The target is a resolvase/invertase-type recombinase catalytic domain-containing protein from Erysipelotrichaceae.

Target sequence: MKKFFVKRFLTVRFRKERKSFLKEERVVENQSRAWIHCRVSTESNRYLLHYQEKRLMSYCESENLKVVGVTKEVGLGKGPREYYISTIATIIRRKEIDYLVLYDWTRLLIFKDLYMEFKLFCEMYGVEIIDLSEI

Starting minibinder: QEKELTKEEALEKAYEAAKSNGYDIKKIIIVEDEVIIELEDGTVLIVFLYVDEDGNVDPFIVHYYDLSLLQ

The two are predicted to dock like this:
């Protein structure tokens, strides 16, 4: 009983402390916030995730975008892709980012119709998708 | 058919995934079904572990630079 409550208390306290720090940071520093998503299709290409991330980080820096988080996916048929999409969608729905930054649109979804639906969803919440291949 | 990881297996798999992605781990804990990893730079990973139908463990890592998003 005590052990269980102590663990939950520590988790809540940790999040509250970081949340307070963030409020100060937002007021001073940032109007445009970016999330980066990277993906490669096979484990043998995992090294390309670092390349994608570096390219996207460099772009965000040049455009004065604050990167608030990163997701990196290896699509070897491992793990359901909907989990990555669900996590990103949750962040979008909370209106905590302004841009979702991708190396290209297939890093997010491989079917154009589904990508366009997701892009519309992003726009409903004030999030613009940046596809580096289209710049 | 669901397969479950022990706490030790979850820590091991999450640690391996973070190290293979080049992260410098400062602290690692489990809260419920999430592995939380504090990095040396003060940013945080949340690691989710999927177990597929063949029993393979598939880590999913979310790297937060802005910790207020951990709500």
């Amino acid at each position: 009983m005590k052990k269980f409550f102590v663990k939950r208390f520590l988790t809540v306290r940790f999040r509250k402390e970081r949340k307070s720090f963030l409020k100060e940071e937002r007021v001073v520093e940032n109007q445009s916030r970016a999330w980066i998503h990277c993906r490669v299709s096979t484990e043998s290409n995992r090294y390309l995730l670092h390349y994608q991330e570096k390219r996207l980080m460099s772009y965000c820096e040049s455009e004065n975008l604050k990167v608030v988080g990163v997701t990196k996916e290896v699509g070897l048929g491992k793990g359901p892709r909907e989990y990555y999409i669900s996590t990103i969608a949750t962040i979008i729905r909370r209106k905590e980012i302004d841009y979702l930054v991708l190396y290209d649109w297939t890093r997010l979804l491989i079917f154009k119709d589904l990508y366009m639906e997701f892009k519309l969803f992003c726009e409903m919440y004030g999030v613009e998708i940046i596809d580096l291949s289209e710049i | 058919q669901e397969k479950e990881l022990t706490k030790e297996e979850a820590l091991e798999k999450a640690y391996e995934a973070a190290k293979s992605n080049g992260y410098d781990i400062k602290k690692i804990i489990i809260v419920e079904d999430e592995v939380i990893i504090e990095l040396e730079d003060g940013t945080v990973l949340i690691v989710f572990l999927y177990v597929d139908e063949d029993g393979n463990v598939d880590p999913f890592i979310v790297h937060y630079y802005d910790l207020s998003l951990l709500q």

Every structure and binding outcome here was predicted by computation, and none was measured.

The first design carried Phe48Met + Asp58Ser and was predicted to bind more tightly than the start. Neither strand position explained much: Met48 gained only a glancing contact with target Thr87, and Ser58 gave up one with target Lys78. The benefit may have come from a shift in pose, which added a backbone hydrogen bond between binder Ile61 and target Lys72, although binder Asn21 lost its bond to target Arg46. This became the current lead.

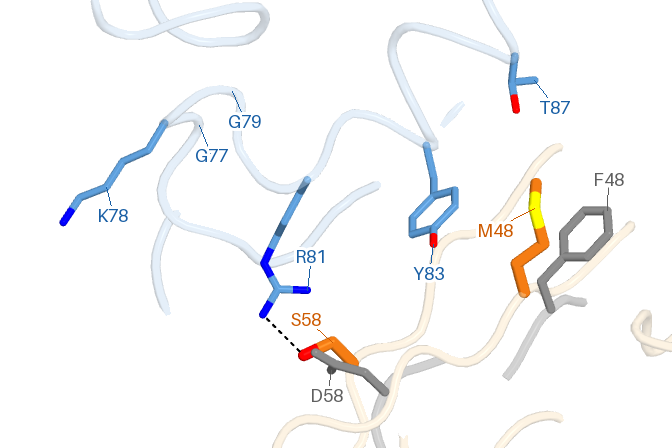
Phe48Met + Asp58Ser near target Lys78, Tyr83 and Thr87, with old side chains gray, new ones orange and target residues blue. Here and below, any dashes link polar atoms that lie close in one sampled model; a bond that most other predictions lack is treated as absent in the text.

With Ser58Asp + Tyr64Phe, predicted binding was sharply reduced, and the binder could not be placed reliably. In the lead, Tyr64 on the fifth strand lay against target Trp35, while Ser58 had no stable partner. Since the start had tolerated Asp58, losing the tyrosine hydroxyl seemed the likelier cause.

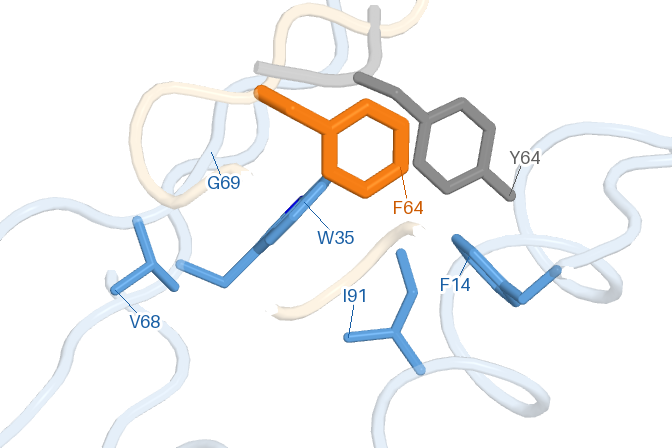
Tyr64Phe beside target Trp35, Val68 and Ile91.

Ser58Tyr + Tyr65Lys was far less likely to bind, by the model, and gave no trustworthy complex. Binder Tyr65, just past the fifth strand, had covered target Met57, Val68 and Val70. A charged lysine would suit that hydrophobic patch poorly, though the added bulk at binder position 58 may also have mattered.

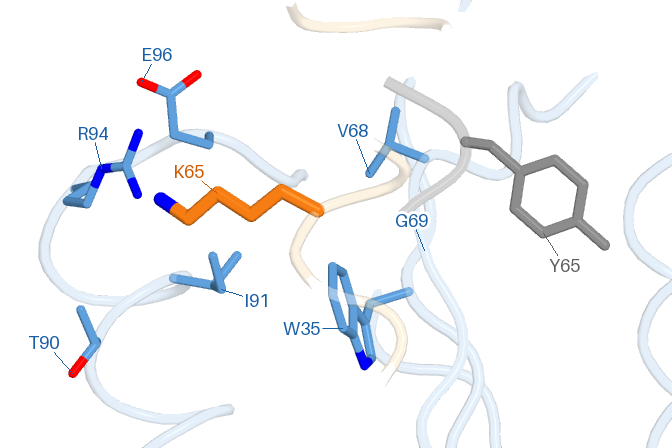
Tyr65Lys overlaid on the lead's pose, near target Trp35, Val68 and Glu96.

Phe60Met + Val62Asn + Tyr64Phe was predicted to bind much more weakly than the current lead. All three swaps sat on one face of the fifth strand, where Phe60 had contacted target residues including Glu73 and Tyr84, Val62 had met target Trp35, Thr71 and Thr87, and Tyr64 had shared Trp35. With no dependable pose, their effects could not be separated.

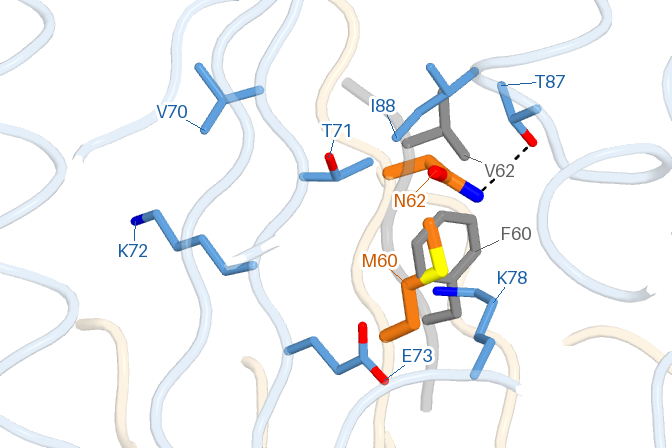
Phe60Met + Val62Asn facing target Thr71, Glu73 and Thr87.

Glu8Arg + Tyr23Glu greatly reduced predicted binding and left the docking uncertain. Glu8, in the binder's helix, had made no lasting contact, whereas loop residue Tyr23 had hydrogen-bonded to target Lys72. Glutamate could in principle pair with lysine, but it is shorter than tyrosine and may not have reached.

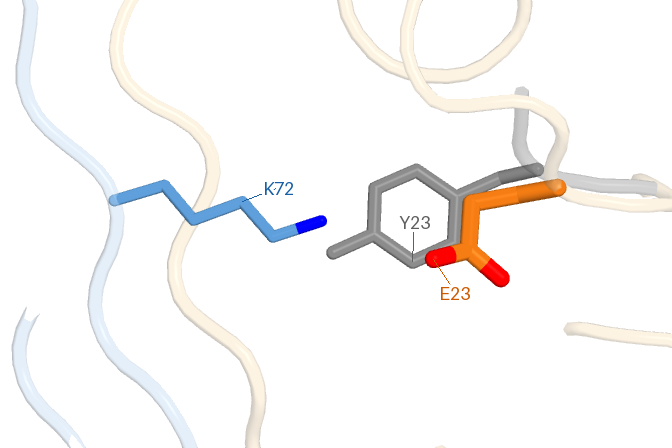
Tyr23Glu overlaid on the lead's pose, with target Lys72.

The model rated Ala17Phe + Ser20Glu much less likely to bind and found no convincing arrangement for it. Both positions lay in the helix, where Ala17 had no regular partner and Ser20 only brushed target Arg46. Glutamate near arginine looks attractive, so the contacts did not explain the loss.

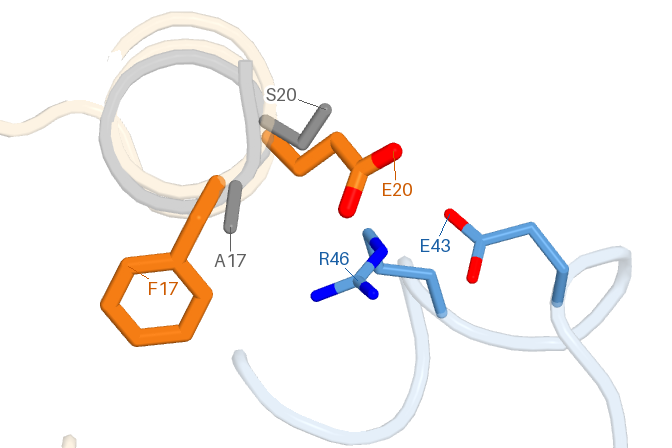
Ala17Phe + Ser20Glu on the lead's pose, near target Glu43 and Arg46.

Ala17Phe + Asn21Asp improved predicted binding. The pose shifted, Phe17 rested against target Glu43 and Arg46, and Asp21 formed a salt bridge with Arg46, which the neutral asparagine had only grazed. An aromatic ring and a carboxylate are both good partners for arginine. Because Phe17 was accepted here, Ser20Glu became the main suspect in the previous design. Both new swaps joined the current lead.

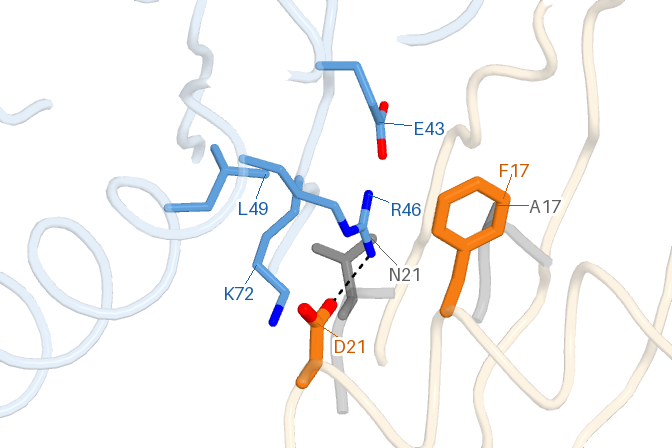
Ala17Phe + Asn21Asp with target Glu43, Arg46, Leu49 and Lys72.

Ser20Glu + Tyr64Phe was predicted to bind far more weakly than this lead, with no reliable placement. Ser20 now had no consistent contact, and Tyr64 still leaned on target Trp35. Each swap had already appeared in a large loss, so either could have been responsible.

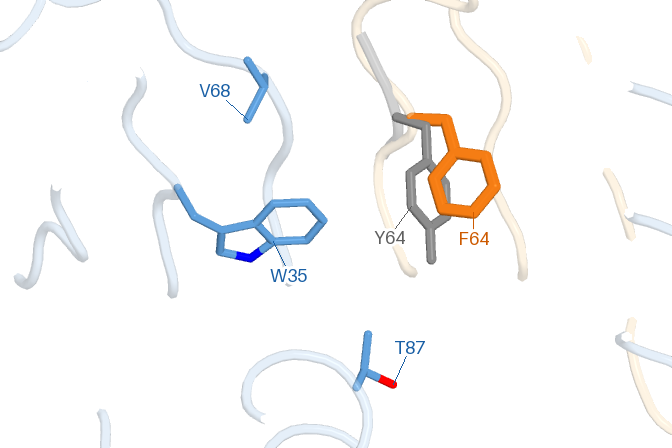
Tyr64Phe on the lead's pose, beside target Trp35, Val68 and Thr87.

For Tyr23Leu + Tyr64Gln, predicted binding fell steeply and the complex was unresolved. Leucine could not supply Tyr23's hydrogen bond to target Lys72, and glutamine offered no ring to set against target Trp35. These tyrosines may have been useful for combining an aromatic surface with a polar tip.

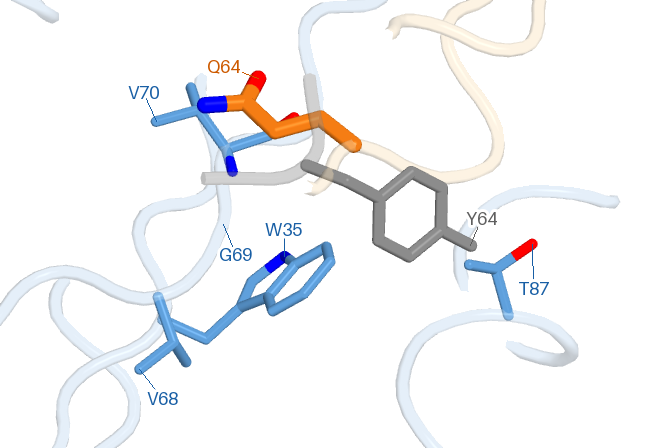
Tyr64Gln overlaid on the lead's pose, near target Trp35 and Val70.

Ile36Glu + Phe60Glu made binding much less likely, by the model, which settled on no clear pose. Ile36, in the third strand, had touched target Leu10 and Phe14, and Phe60 had sat among target Thr71, Glu73, Tyr83 and Tyr84. Burying either new charge was probably costly, and Glu60 could also have repelled target Glu73.

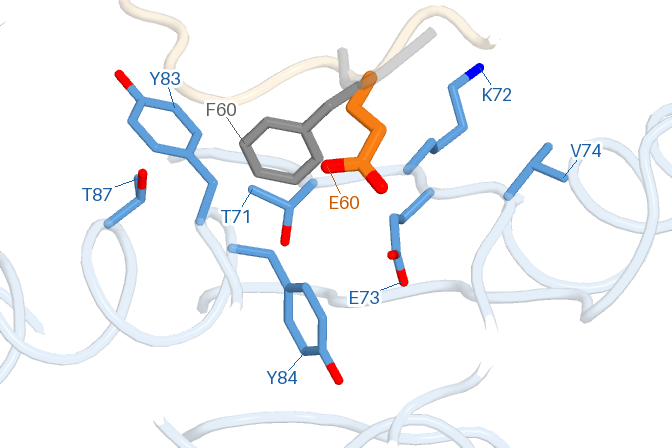
Phe60Glu on the lead's pose, among target Glu73, Tyr83 and Tyr84.

Glu32Ala + Asp66Asn strongly reduced predicted binding, leaving no credible docking. Of these two loop residues, Glu32 had no persistent contact in the lead, but Asp66 had a salt bridge to target Arg26 and a backbone bond to target Val68. Asparagine could keep that bond but not the charge pairing, which may account for the drop.

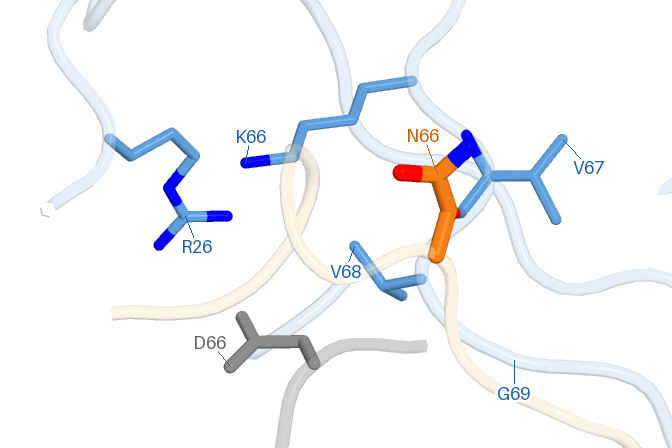
Asp66Asn on the lead's pose, near target Arg26 and Val68.

The design with Phe17Trp + Val62Leu was predicted to bind much more weakly, and its position on the target was uncertain. Both swaps enlarged side chains already in contact, Phe17 with target Glu43 and Arg46, and Val62 with target Trp35, Thr71 and Thr87. Crowding at either site was a plausible cause.

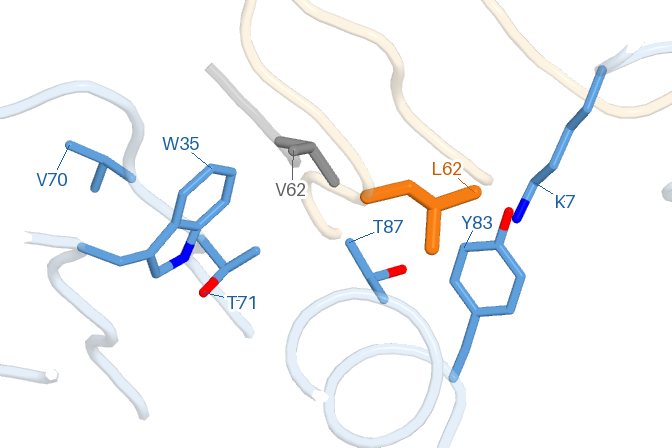
Val62Leu overlaid on the lead's pose, facing target Trp35, Thr71 and Thr87.

Tyr65Phe + Leu70Tyr was far less likely to bind, by the model, and yielded no firm pose. Tyr65 had covered target Met57, Val67, Val68 and Val70, while Leu70 in the binder's tail had met target Phe14. Both replacements could still make hydrophobic contacts, so the old contacts offered no clear explanation.

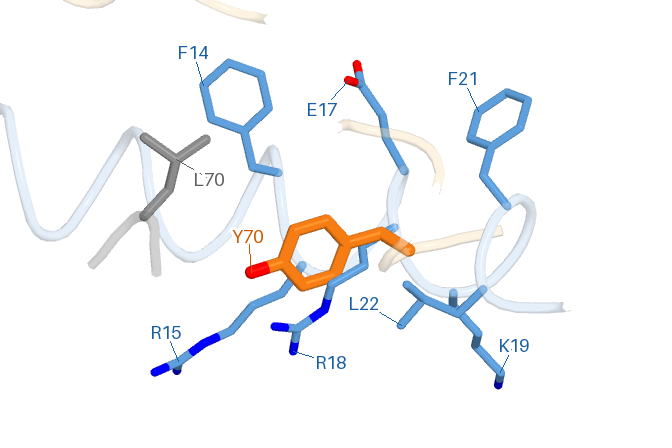
Leu70Tyr on the lead's pose, near target Phe14 and Arg18.

After Ile61Val + Leu69Tyr, predicted binding was again greatly reduced, without a dependable complex. Ile61 had bonded to target Lys72 through its backbone, which valine could also do. Leu69, in the tail, had nestled against target Val68, Ile91 and Glu96, where a larger ring may not have fitted, though neither swap was tested alone.

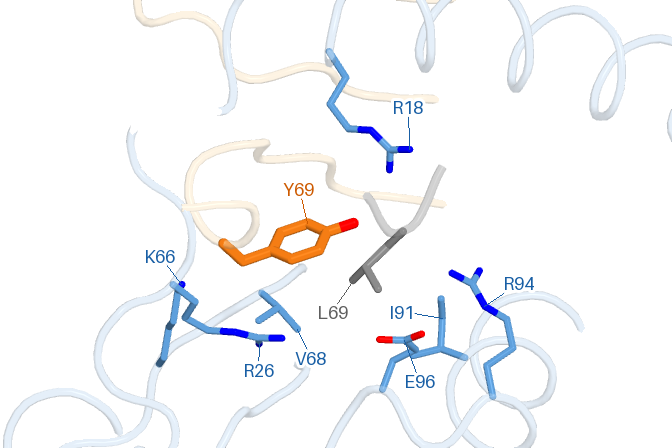
Leu69Tyr on the lead's pose, beside target Val68, Ile91 and Glu96.

Met48Phe + Phe60Met was predicted to bind more tightly. The restored Phe48 only skimmed target Thr87, while Met60 kept the old ring's contacts with target Glu73, Tyr83 and Tyr84. As the pose moved, binder Pro59 left target Arg46 and made a backbone hydrogen bond with target Val74, extending the strand pairing. Methionine, flexible yet still hydrophobic, may have eased that adjustment, but the credit belonged to the pair. This design became the current lead.

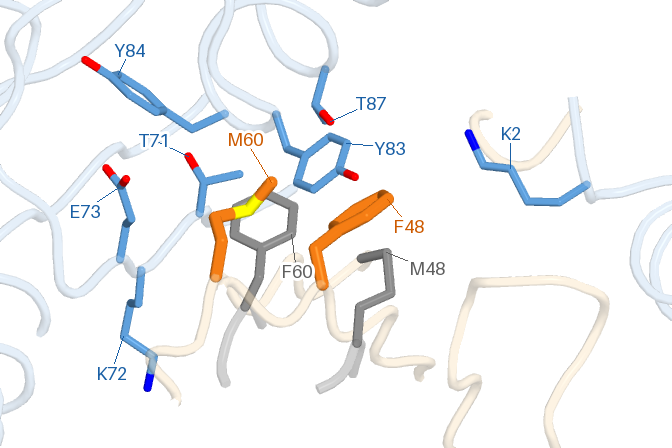
Met48Phe + Phe60Met with target Glu73, Tyr83, Tyr84 and Thr87.

With Ile36Lys + Pro59Gly + Val62Asn, predicted binding improved. Lys36 gave up a contact with target Val6, Gly59 traded target Val74 for a backbone bond to target Arg46, and Asn62 replaced valine's packing with a hydrogen bond to target Thr71, whose hydroxyl suits an amide. In the altered pose, binder Tyr50 bonded to the backbone of target Val74 and lay against target Arg81. Any of these changes could have helped, and all three swaps were carried forward. With Met60 and Asn62 now both accepted, Tyr64Phe looked the likeliest problem in the earlier triple swap, although the background differed.

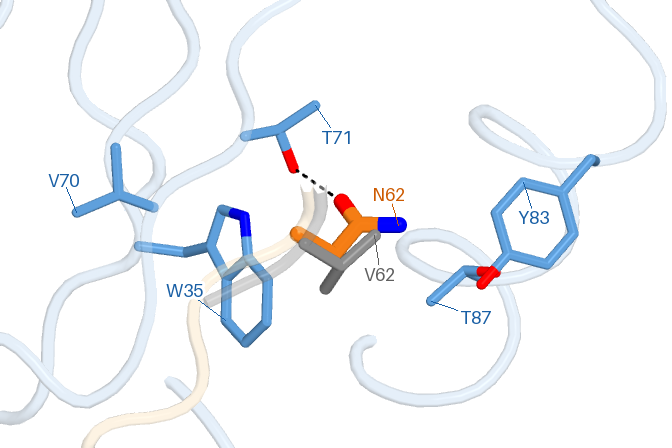
Val62Asn near target Trp35, Thr71 and Thr87.

Tyr50Phe + Gln71Arg left predicted binding essentially unchanged. Phe50, on the fourth strand, lost the hydrogen bond to target Val74 but contacted target Tyr83 as well as Arg81. At the binder's C-terminus, Arg71 gained a salt bridge to target Glu96 while bringing positive charge close to target Arg94, the glutamine's former partner. Gains and costs may have cancelled, and the current lead stayed.

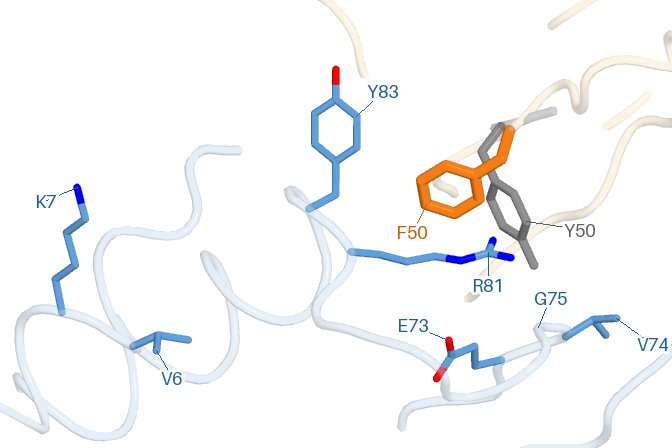
Tyr50Phe beside target Val74, Arg81 and Tyr83.

Asp21Glu + Glu34Asp was about as likely to bind as the lead, by the model. The longer Glu21 moved its salt bridge from target Arg46 to target Lys72 and touched target Leu49, while position 34 in the binder's third strand remained peripheral. One charge pair apparently substituted for another, despite contacts lost elsewhere, including Tyr50's bond to target Val74. Neither swap was kept.

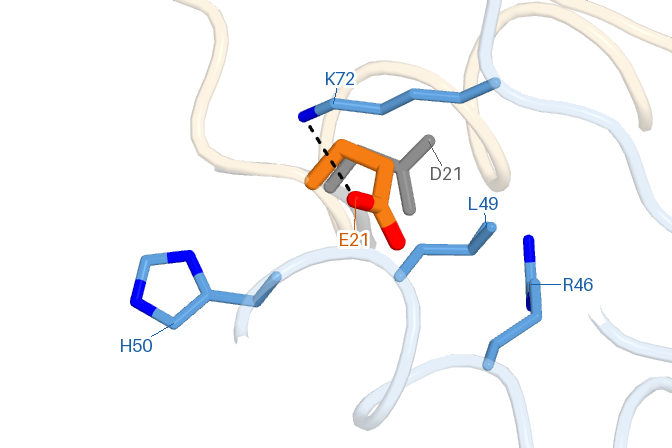
Asp21Glu with target Arg46, Leu49 and Lys72.

The best design overall was therefore the lead produced by Ile36Lys + Pro59Gly + Val62Asn. It differed from the start by Ala17Phe + Asn21Asp + Ile36Lys + Asp58Ser + Pro59Gly + Phe60Met + Val62Asn and was predicted to bind far more tightly, with a confidently modelled interface.

Final sequence: QEKELTKEEALEKAYEFAKSDGYDIKKIIIVEDEVKIELEDGTVLIVFLYVDEDGNVSGMINHYYDLSLLQ

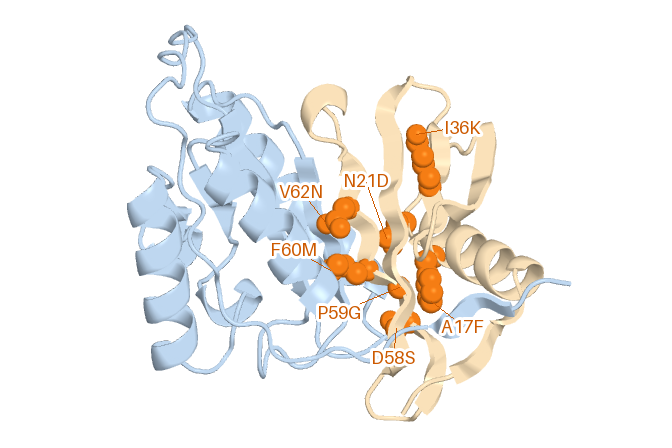
The final complex, with the target pale blue, the binder pale orange and side chains that differ from the start as orange spheres.

Against this target, the predictions favored a binder that paired with an exposed strand, using the backbone of binder residues 61, 63, 65 and 66 to bond to target Lys72, Val70 and Val68. Along that stretch, they favored a hydrophobic residue such as Met60 against target Tyr83 and Tyr84, a compact Asn62 or Val62 by target Thr71, Tyr64 on target Trp35, and Tyr65 over target Met57 and the neighbouring valines. Asp66 and Leu69 held the tail near target Val68. On the helix side, the preferred arrangement had Phe17 against target Arg46, an acid at binder position 21 paired with target Arg46 or Lys72, and Tyr23 hydrogen-bonded to that lysine.

The predictions disfavored designs that put charge at binder positions 60 or 65, placed glutamate at 20, replaced the tyrosines at 23, 64 or 65, neutralized Asp66, or added bulk with Trp17, Leu62, Tyr69 or Tyr70. Every swap was tested in combination, so these single-position preferences remain inferences.